# Minibinder design against Aquisphaera CheA

The target is chemotaxis protein CheA from Aquisphaera, possibly a single domain of it.

Target sequence: MAVSDANSDMFREMFFEEARELLETLDSGLSGDGPPGDSPKRWDPVYRAAHSLKGAAAMVGLAGISQQALAMEKALGQLRTGAAAWGAEISQSLGGQRARLVELIDDEEKRFRAP

Starting minibinder: MNKEEFVKEFKKLIKVLDYLEYLFKKSKNTSEKLDALDSKQDALFDMGHILLDALESGSKISDEEAEKAVNFIKKKMKELKKQIKEVEKEEKKQ

A model of the two together, with the target as the first chain:
């Protein structure tokens, strides 16, 4: 086994483990009325999860996942600053983006773990 | 990226990490702390990316050098995750 292949596999393994936690944060934060709190800063942990997922995916060369996470990060950034407000339209849009992100991650993980 | 370029960029990012650790320790509130930690995370992602890019491009990085770089990044990401969790815990108390 080449050292470069083992190193790449190690970072990809780290990505999929971390992605699971980050997706849980996104799922929880996008549920119902959003994260707890009364100010736009309530979105900070959800925003950070999308940012982390974007960066981690880019690190390991998973461009499709990174681009989808970037789209979510931009929308969450608007919520985080108060430039947008949580409502039916933005909730529906982010829900769809999360579903697409889950699908992309599941597909890549299947490829990574395939015998 | 060739080995010389990789070593230069990797060392540059290590200096960035050191500076961001200074900013983290100097920060006066949890918002500033998290900003510094987010920047540290971005720098670590950049380090991982350039390492994998160099290895994929057939650079002359030795197996030993690659392993050390991977272990450095892994250790720093683990430390960073703990830092972020601690600051987030602090934030909830405010």
């Amino acid at each position: 086994m080449a050292v470069s292949d083992a190193n790449s596999d190690m970072f990809r393994e780290m990505f999929f483990e971390e992605a699971r936690e980050l997706l849980e944060t996104l799922d929880s934060g996008l549920s119902g009325d959003g994260p707890p709190g009364d100010s736009p800063k309530r979105w900070d942990p959800v925003y950070r999860a999308a940012h982390s997922l974007k960066g981690a995916a880019a690190m390991v060369g998973l461009a499709g996942i990174s681009q989808q996470a970037l789209a979510m990060e931009k929308a969450l950034g608007q919520l985080r600053t108060g430039a947008a407000a949580w409502g039916a339209e933005i909730s529906q849009s982010l829900g769809g983006q999360r579903a697409r992100l889950v699908e992309l991650i599941d597909d890549e993980e299947k490829r990574f773990r395939a015998p | 990226m060739n080995k010389e370029e990789f070593v230069k960029e990797f060392k540059k990012l290590i200096k960035v990490l050191d500076y961001l650790e200074y900013l983290f320790k100097k920060s006066k509130n949890t918002s500033e702390k998290l900003d510094a930690l987010d920047s540290k995370q971005d720098a670590l992602f950049d380090m991982g990316h350039i390492l994998l890019d160099a290895l994929e491009s057939g650079s002359k990085i030795s197996d030993e050098e690659a392993e050390k770089a991977v272990n450095f990044i892994k250790k720093k990401m683990k430390e960073l995750k703990k830092q972020i969790k601690e600051v987030e815990k602090e934030e909830k108390k405010q």

All structures and binding effects here are computed predictions, not laboratory measurements.

## 1. L44H and K81T

I'd call L44H with K81T a predicted loser for binding. The binder's Lys81 forms salt bridges with target Glu18 and Glu21, whereas the short, uncharged threonine only grazes Glu18. That loss is the likelier cause, since leucine and histidine at 44 both just brush target Met59. The starting design remains the parent.

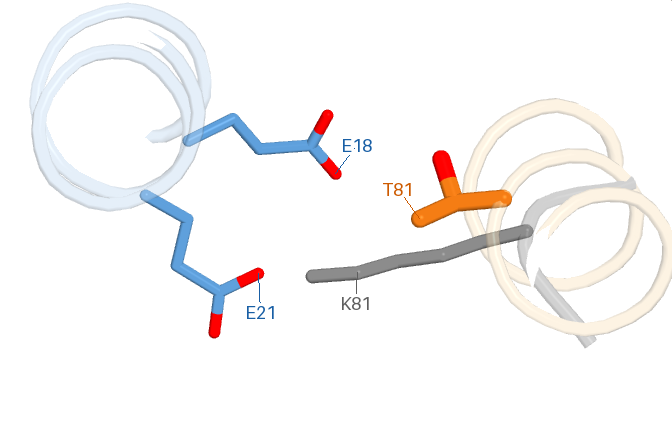
K81T near target Glu18 and Glu21, with the old side chain gray, the new one orange and target residues blue. These views use one predicted model apiece and draw its polar contacts as dashes; the description keeps to bonds found in a majority of the models.

## 2. D38R and Q41D

D38R with Q41D is worth a look, because it severely impairs predicted binding. In the parent, Asp38 lies against target Arg48 and Gln41 hydrogen-bonds to target Ser52. The candidate cannot be placed reliably, so its contacts are unknown. Arginine may repel Arg48, and aspartate may be too short to reach Ser52. Neither mutation is kept.

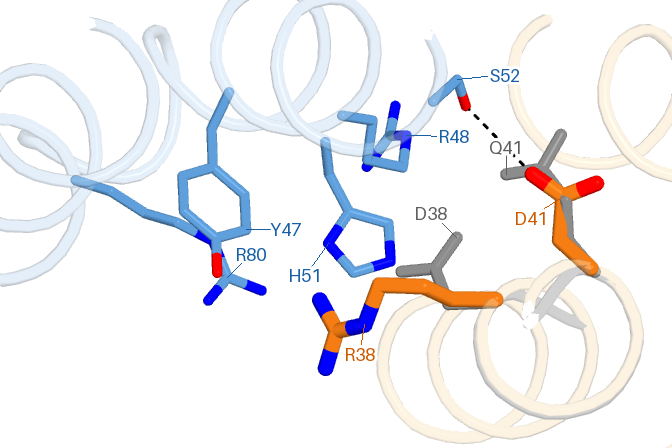
D38R and Q41D near target Arg48, His51 and Ser52.

## 3. M77L

M77L is favorable for predicted binding. The binder's Met77 rests on target Met59, while leucine settles against target Met14, and neighboring Lys81 draws closer to target Glu18. A branched, less flexible hydrophobic side chain seems to suit this methionine-rich surface. The candidate becomes the parent.

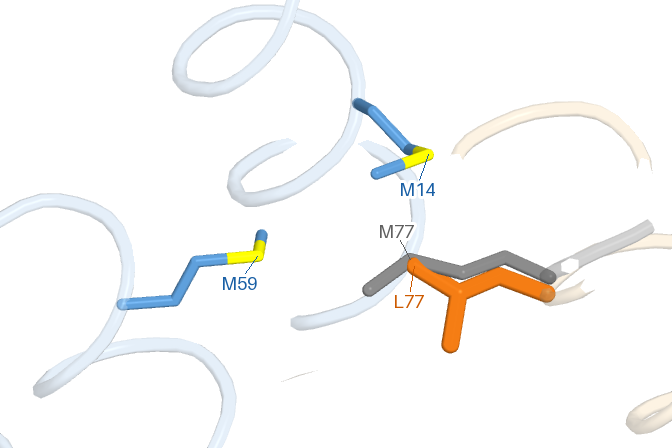
M77L beside target Met14 and Met59.

## 4. G48A and V70I

As far as predicted binding goes, G48A with V70I is highly detrimental. Alanine presses on target Phe11 and Met59, which the binder's Gly48 only skims. Isoleucine meets target Asn7, Met10 and Phe11, just as valine does. Both mutations add bulk around Phe11, so crowding is plausible. The parent is unchanged.

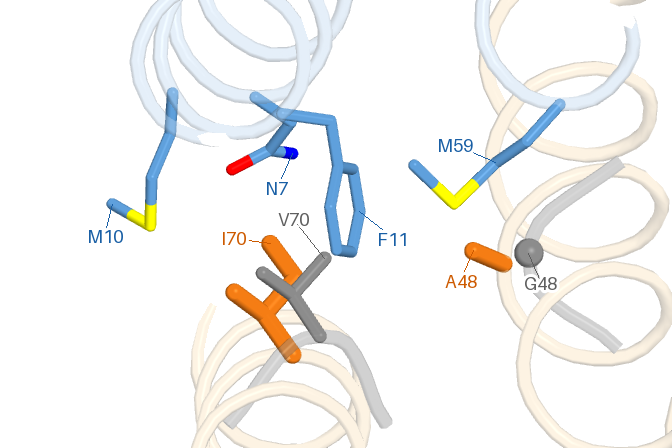
V70I and G48A with target Asn7, Met10, Phe11 and Met59.

## 5. S31W and L34Q

I'd call S31W with L34Q a loser for modelled binding. Tryptophan gains only a glancing contact with target Lys41. Glutamine stays against target Arg48, but may cover its aliphatic stem less well than leucine. The binder's Asp42 also fits less closely against target His51. Both mutations are dropped.

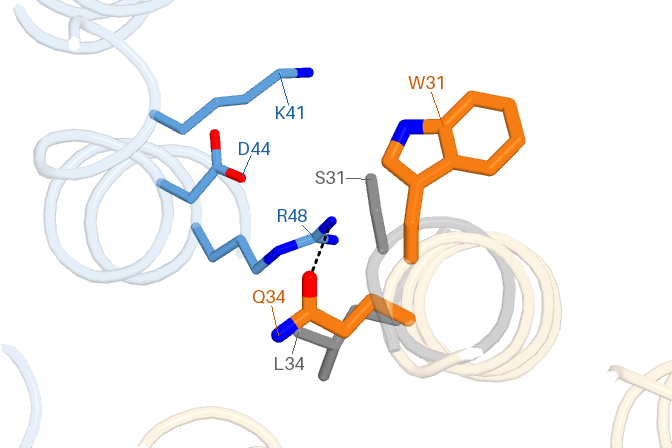
L34Q and S31W near target Lys41, Asp44 and Arg48.

## 6. L34T and D42Q

L34T with D42Q deserves a look, because predicted binding falls sharply. Threonine hardly reaches target Arg48, and glutamine gives up the hydrogen bond from the binder's Asp42 to target His51. Binder Asp38 also slips off Arg48, suggesting that this whole stretch of helix 2 loosens. The parent stays.

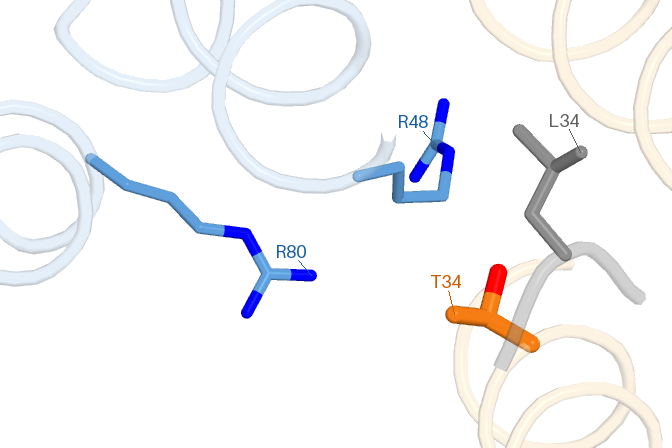
L34T near target Arg48 and Arg80.

## 7. K26Q and V70A

K26Q with V70A is predicted to be favorable for binding. Binder position 26 has no lasting target contact either way. Alanine at 70 keeps target Asn7 but withdraws from Met10 and Phe11, while binder Lys74 comes to rest on Met10. The smaller residue may let the helices sit together more comfortably, though it is not tested alone. Both mutations enter the parent.

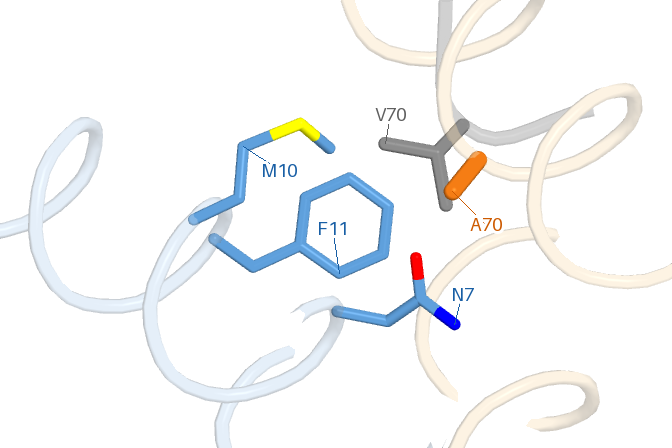
V70A facing target Asn7, Met10 and Phe11.

## 8. A70N and L77M

For computed binding, A70N with L77M is strongly detrimental. Asparagine adds a hydrogen bond to target Asn7, but also sets a larger, polar group against hydrophobic Met10 and Phe11, which may be costly. Methionine touches target Met14 and Met59, as Leu77 does in this parent, yet reverses an earlier gain. Binder Lys85 also loses a salt bridge to target Glu21. The candidate is discarded.

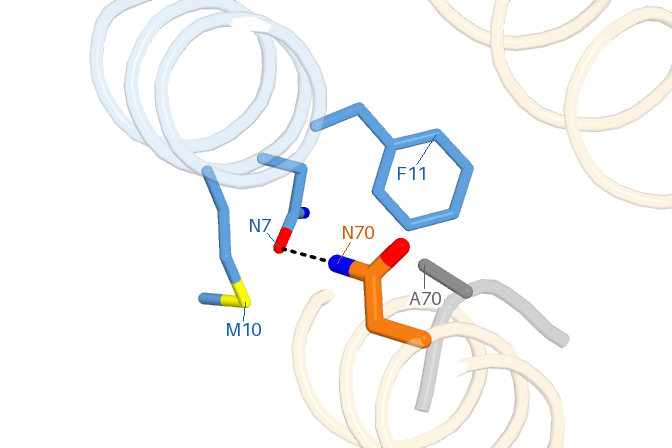
A70N facing target Asn7, Met10 and Phe11.

## 9. L77A

I'd call L77A a loser for expected binding. Leucine spans target Met14 and Met59, whereas alanine scarcely reaches Met14 and probably leaves a hydrophobic gap. The parent keeps Leu77.

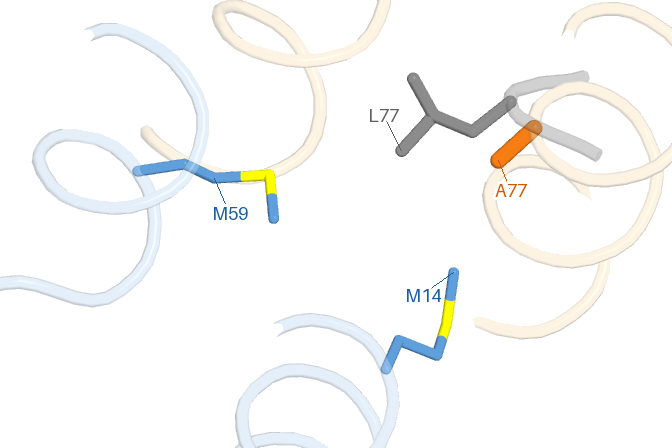
L77A beside target Met14 and Met59.

## 10. E67N and E88R

E67N with E88R merits a look, because it improves predicted binding. Asparagine turns a faint contact with target Asn7 into a hydrogen bond. Arginine at 88 trades the glutamate's salt bridge with target Arg48 for contact with target Pro45. Arg48 also leaves binder Glu91 and pairs instead with binder Asp35 and Asp38. Either the hydrogen bond or this exchange of partners could explain the gain. The candidate is the new parent.

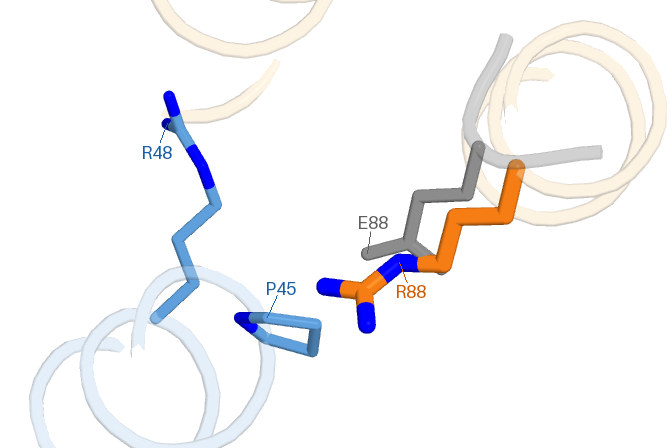
E88R near target Pro45 and Arg48.

## 11. S31I

S31I is about neutral for predicted binding. Serine grazes target Arg48, and isoleucine grazes both Arg48 and Asp44. This charged rim seems to offer a hydrophobic side chain little to bury. Ser31 stays in the parent.

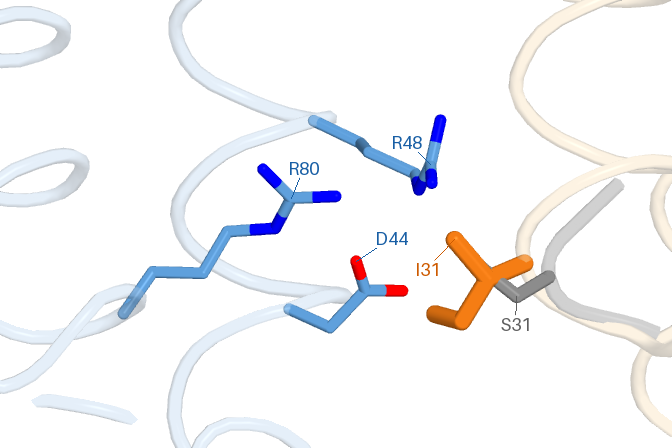
S31I near target Asp44, Arg48 and Arg80.

## 12. R88Q

As far as modelled binding goes, R88Q is essentially neutral. Glutamine loses the arginine's contact with target Pro45, while binder Asp35 gains a salt bridge to target Arg80. The Pro45 contact appears dispensable, or else is compensated. The parent retains Arg88.

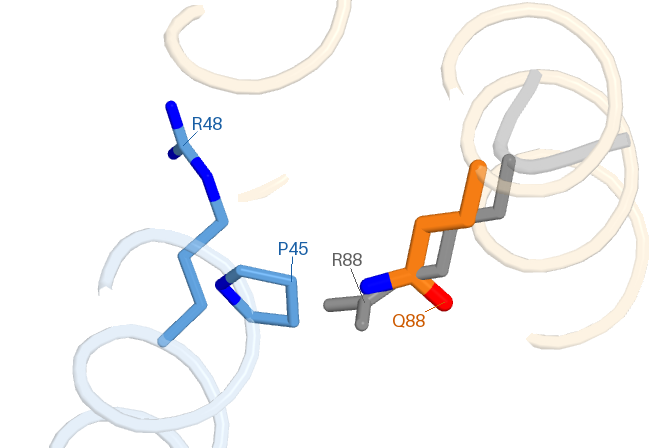
R88Q near target Pro45 and Arg48.

## 13. A70V and K85E

I'd call A70V with K85E a heavy loser for predicted binding. Valine extends to target Met10, beyond the Asn7 and Phe11 that alanine now touches, and the hydrogen bond from binder Asn67 to Asn7 disappears. Glutamate at 85 puts a negative charge near target Glu21. Crowding and repulsion may both contribute, and neither mutation is kept.

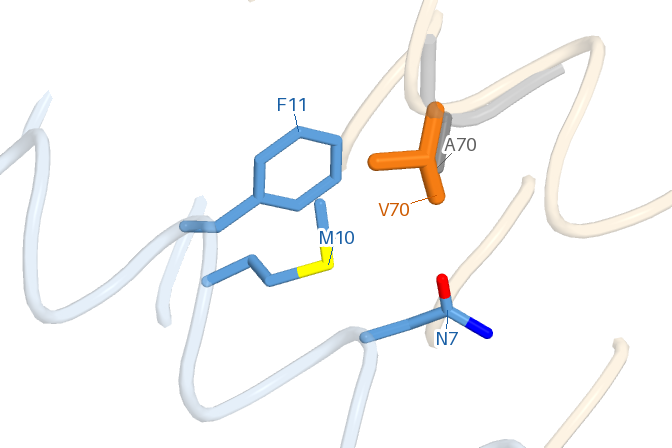
A70V facing target Asn7, Met10 and Phe11.

## 14. Y19E

Y19E is worth noting, because it hardly moves predicted binding. Neither tyrosine nor glutamate at this helix 1 position makes steady contact with the target, which probably explains the tolerance. The parent keeps Tyr19.

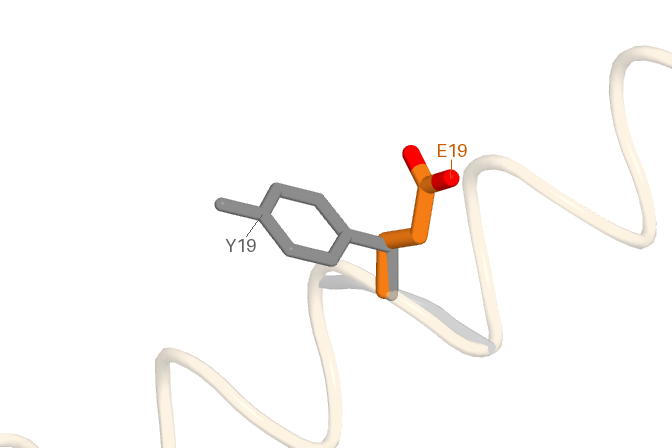
Y19E, with no target residue close enough to draw.

## 15. Q41H and A66L

Q41H with A66L is very unfavorable for computed binding. Histidine loses the glutamine's hydrogen bond to target Ser52, perhaps because its rigid ring cannot adopt the same geometry. Leucine at 66, despite its size, loses the alanine's light contact with target Val3 and Asn7. The parent stands.

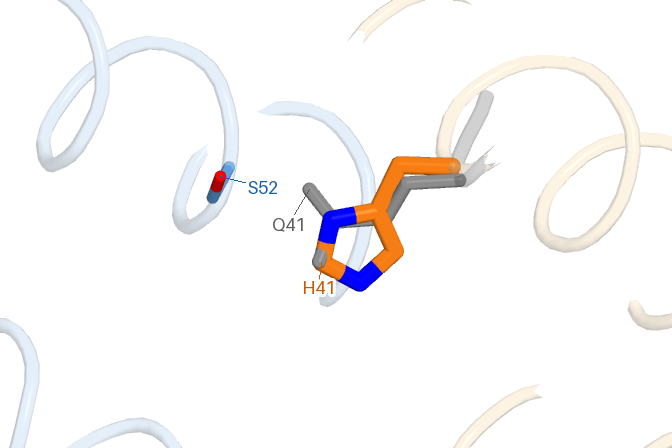
Q41H beside target Ser52.

## 16. K78I and E91F

Where predicted binding is concerned, K78I with E91F is roughly neutral. Isoleucine gains only a slight touch on target Met14. Phenylalanine removes the negative charge of binder Glu91 from near target Asp44 but finds no partner itself. Both sites appear peripheral, and neither mutation is adopted.

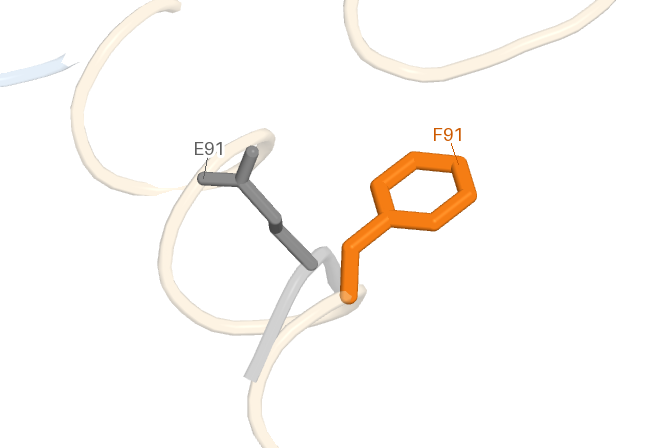
E91F, with no target residue close enough to draw.

## 17. D38T and R88Q

I'd call D38T with R88Q neutral for expected binding. Threonine gives up the aspartate's salt bridge to target Arg48 and leans on target His51 instead, while glutamine again leaves target Pro45. The new contact may offset the loss, or binder Asp35 may be partner enough for Arg48. The parent is retained.

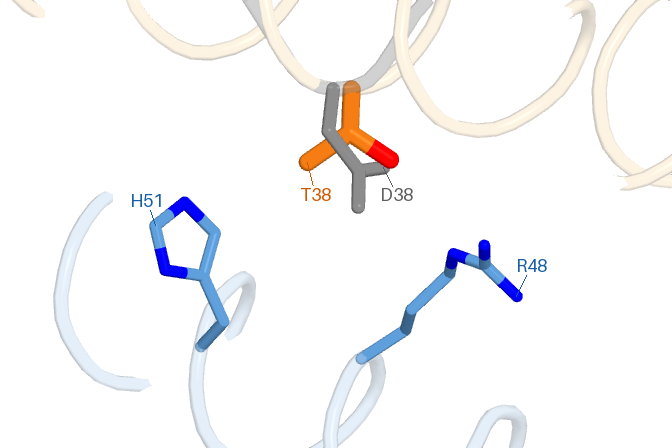
D38T near target Arg48 and His51.

## The final design

The best design is candidate 10, carrying K26Q, E67N, V70A, M77L and E88R. It is predicted to bind far better than the starting design, and its interface is modelled with confidence.

Final sequence: MNKEEFVKEFKKLIKVLDYLEYLFKQSKNTSEKLDALDSKQDALFDMGHILLDALESGSKISDEEANKAANFIKKKLKELKKQIKEVRKEEKKQ

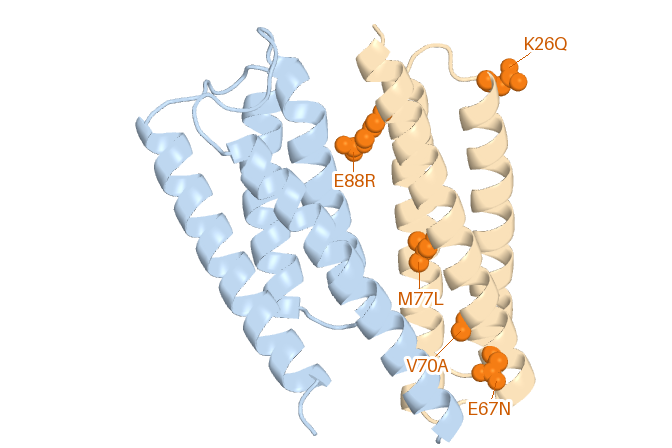
The final complex, with the target pale blue, the binder pale orange and side chains that differ from the start as orange spheres.

## What the target wants

The predictions favor a snug hydrophobic center, supplied by binder helices 2 and 3. Leucine at 77, against target Met14, has the clearest support, outperforming both methionine and alanine. Binder Phe45 covers target Gly55, Ala56 and Met59, and binder Leu52 and Ile73 meet target Phe11, though these three are never varied. Small residues appear best at binder positions 48 and 70: every candidate that enlarges either fares much worse, although always alongside another mutation.

Around that center, the models favor matched polar partners, again on evidence from paired mutations. Binder Gln41, Asp42 and Asn67 hydrogen-bond to target Ser52, His51 and Asn7, respectively, and binder Lys81 pairs with target Glu18 and Glu21. Target Arg48 is well served by leucine at 34 with acidic residues nearby, although Asp38 appears replaceable by threonine.

The predictions argue against crowding target Phe11, giving up those polar pairings, or placing a positive charge at binder position 38 or a negative one at 85. The substitutions tried in the parents at 19, 31, 78 and 91, like R88Q, offer no clear predicted gain.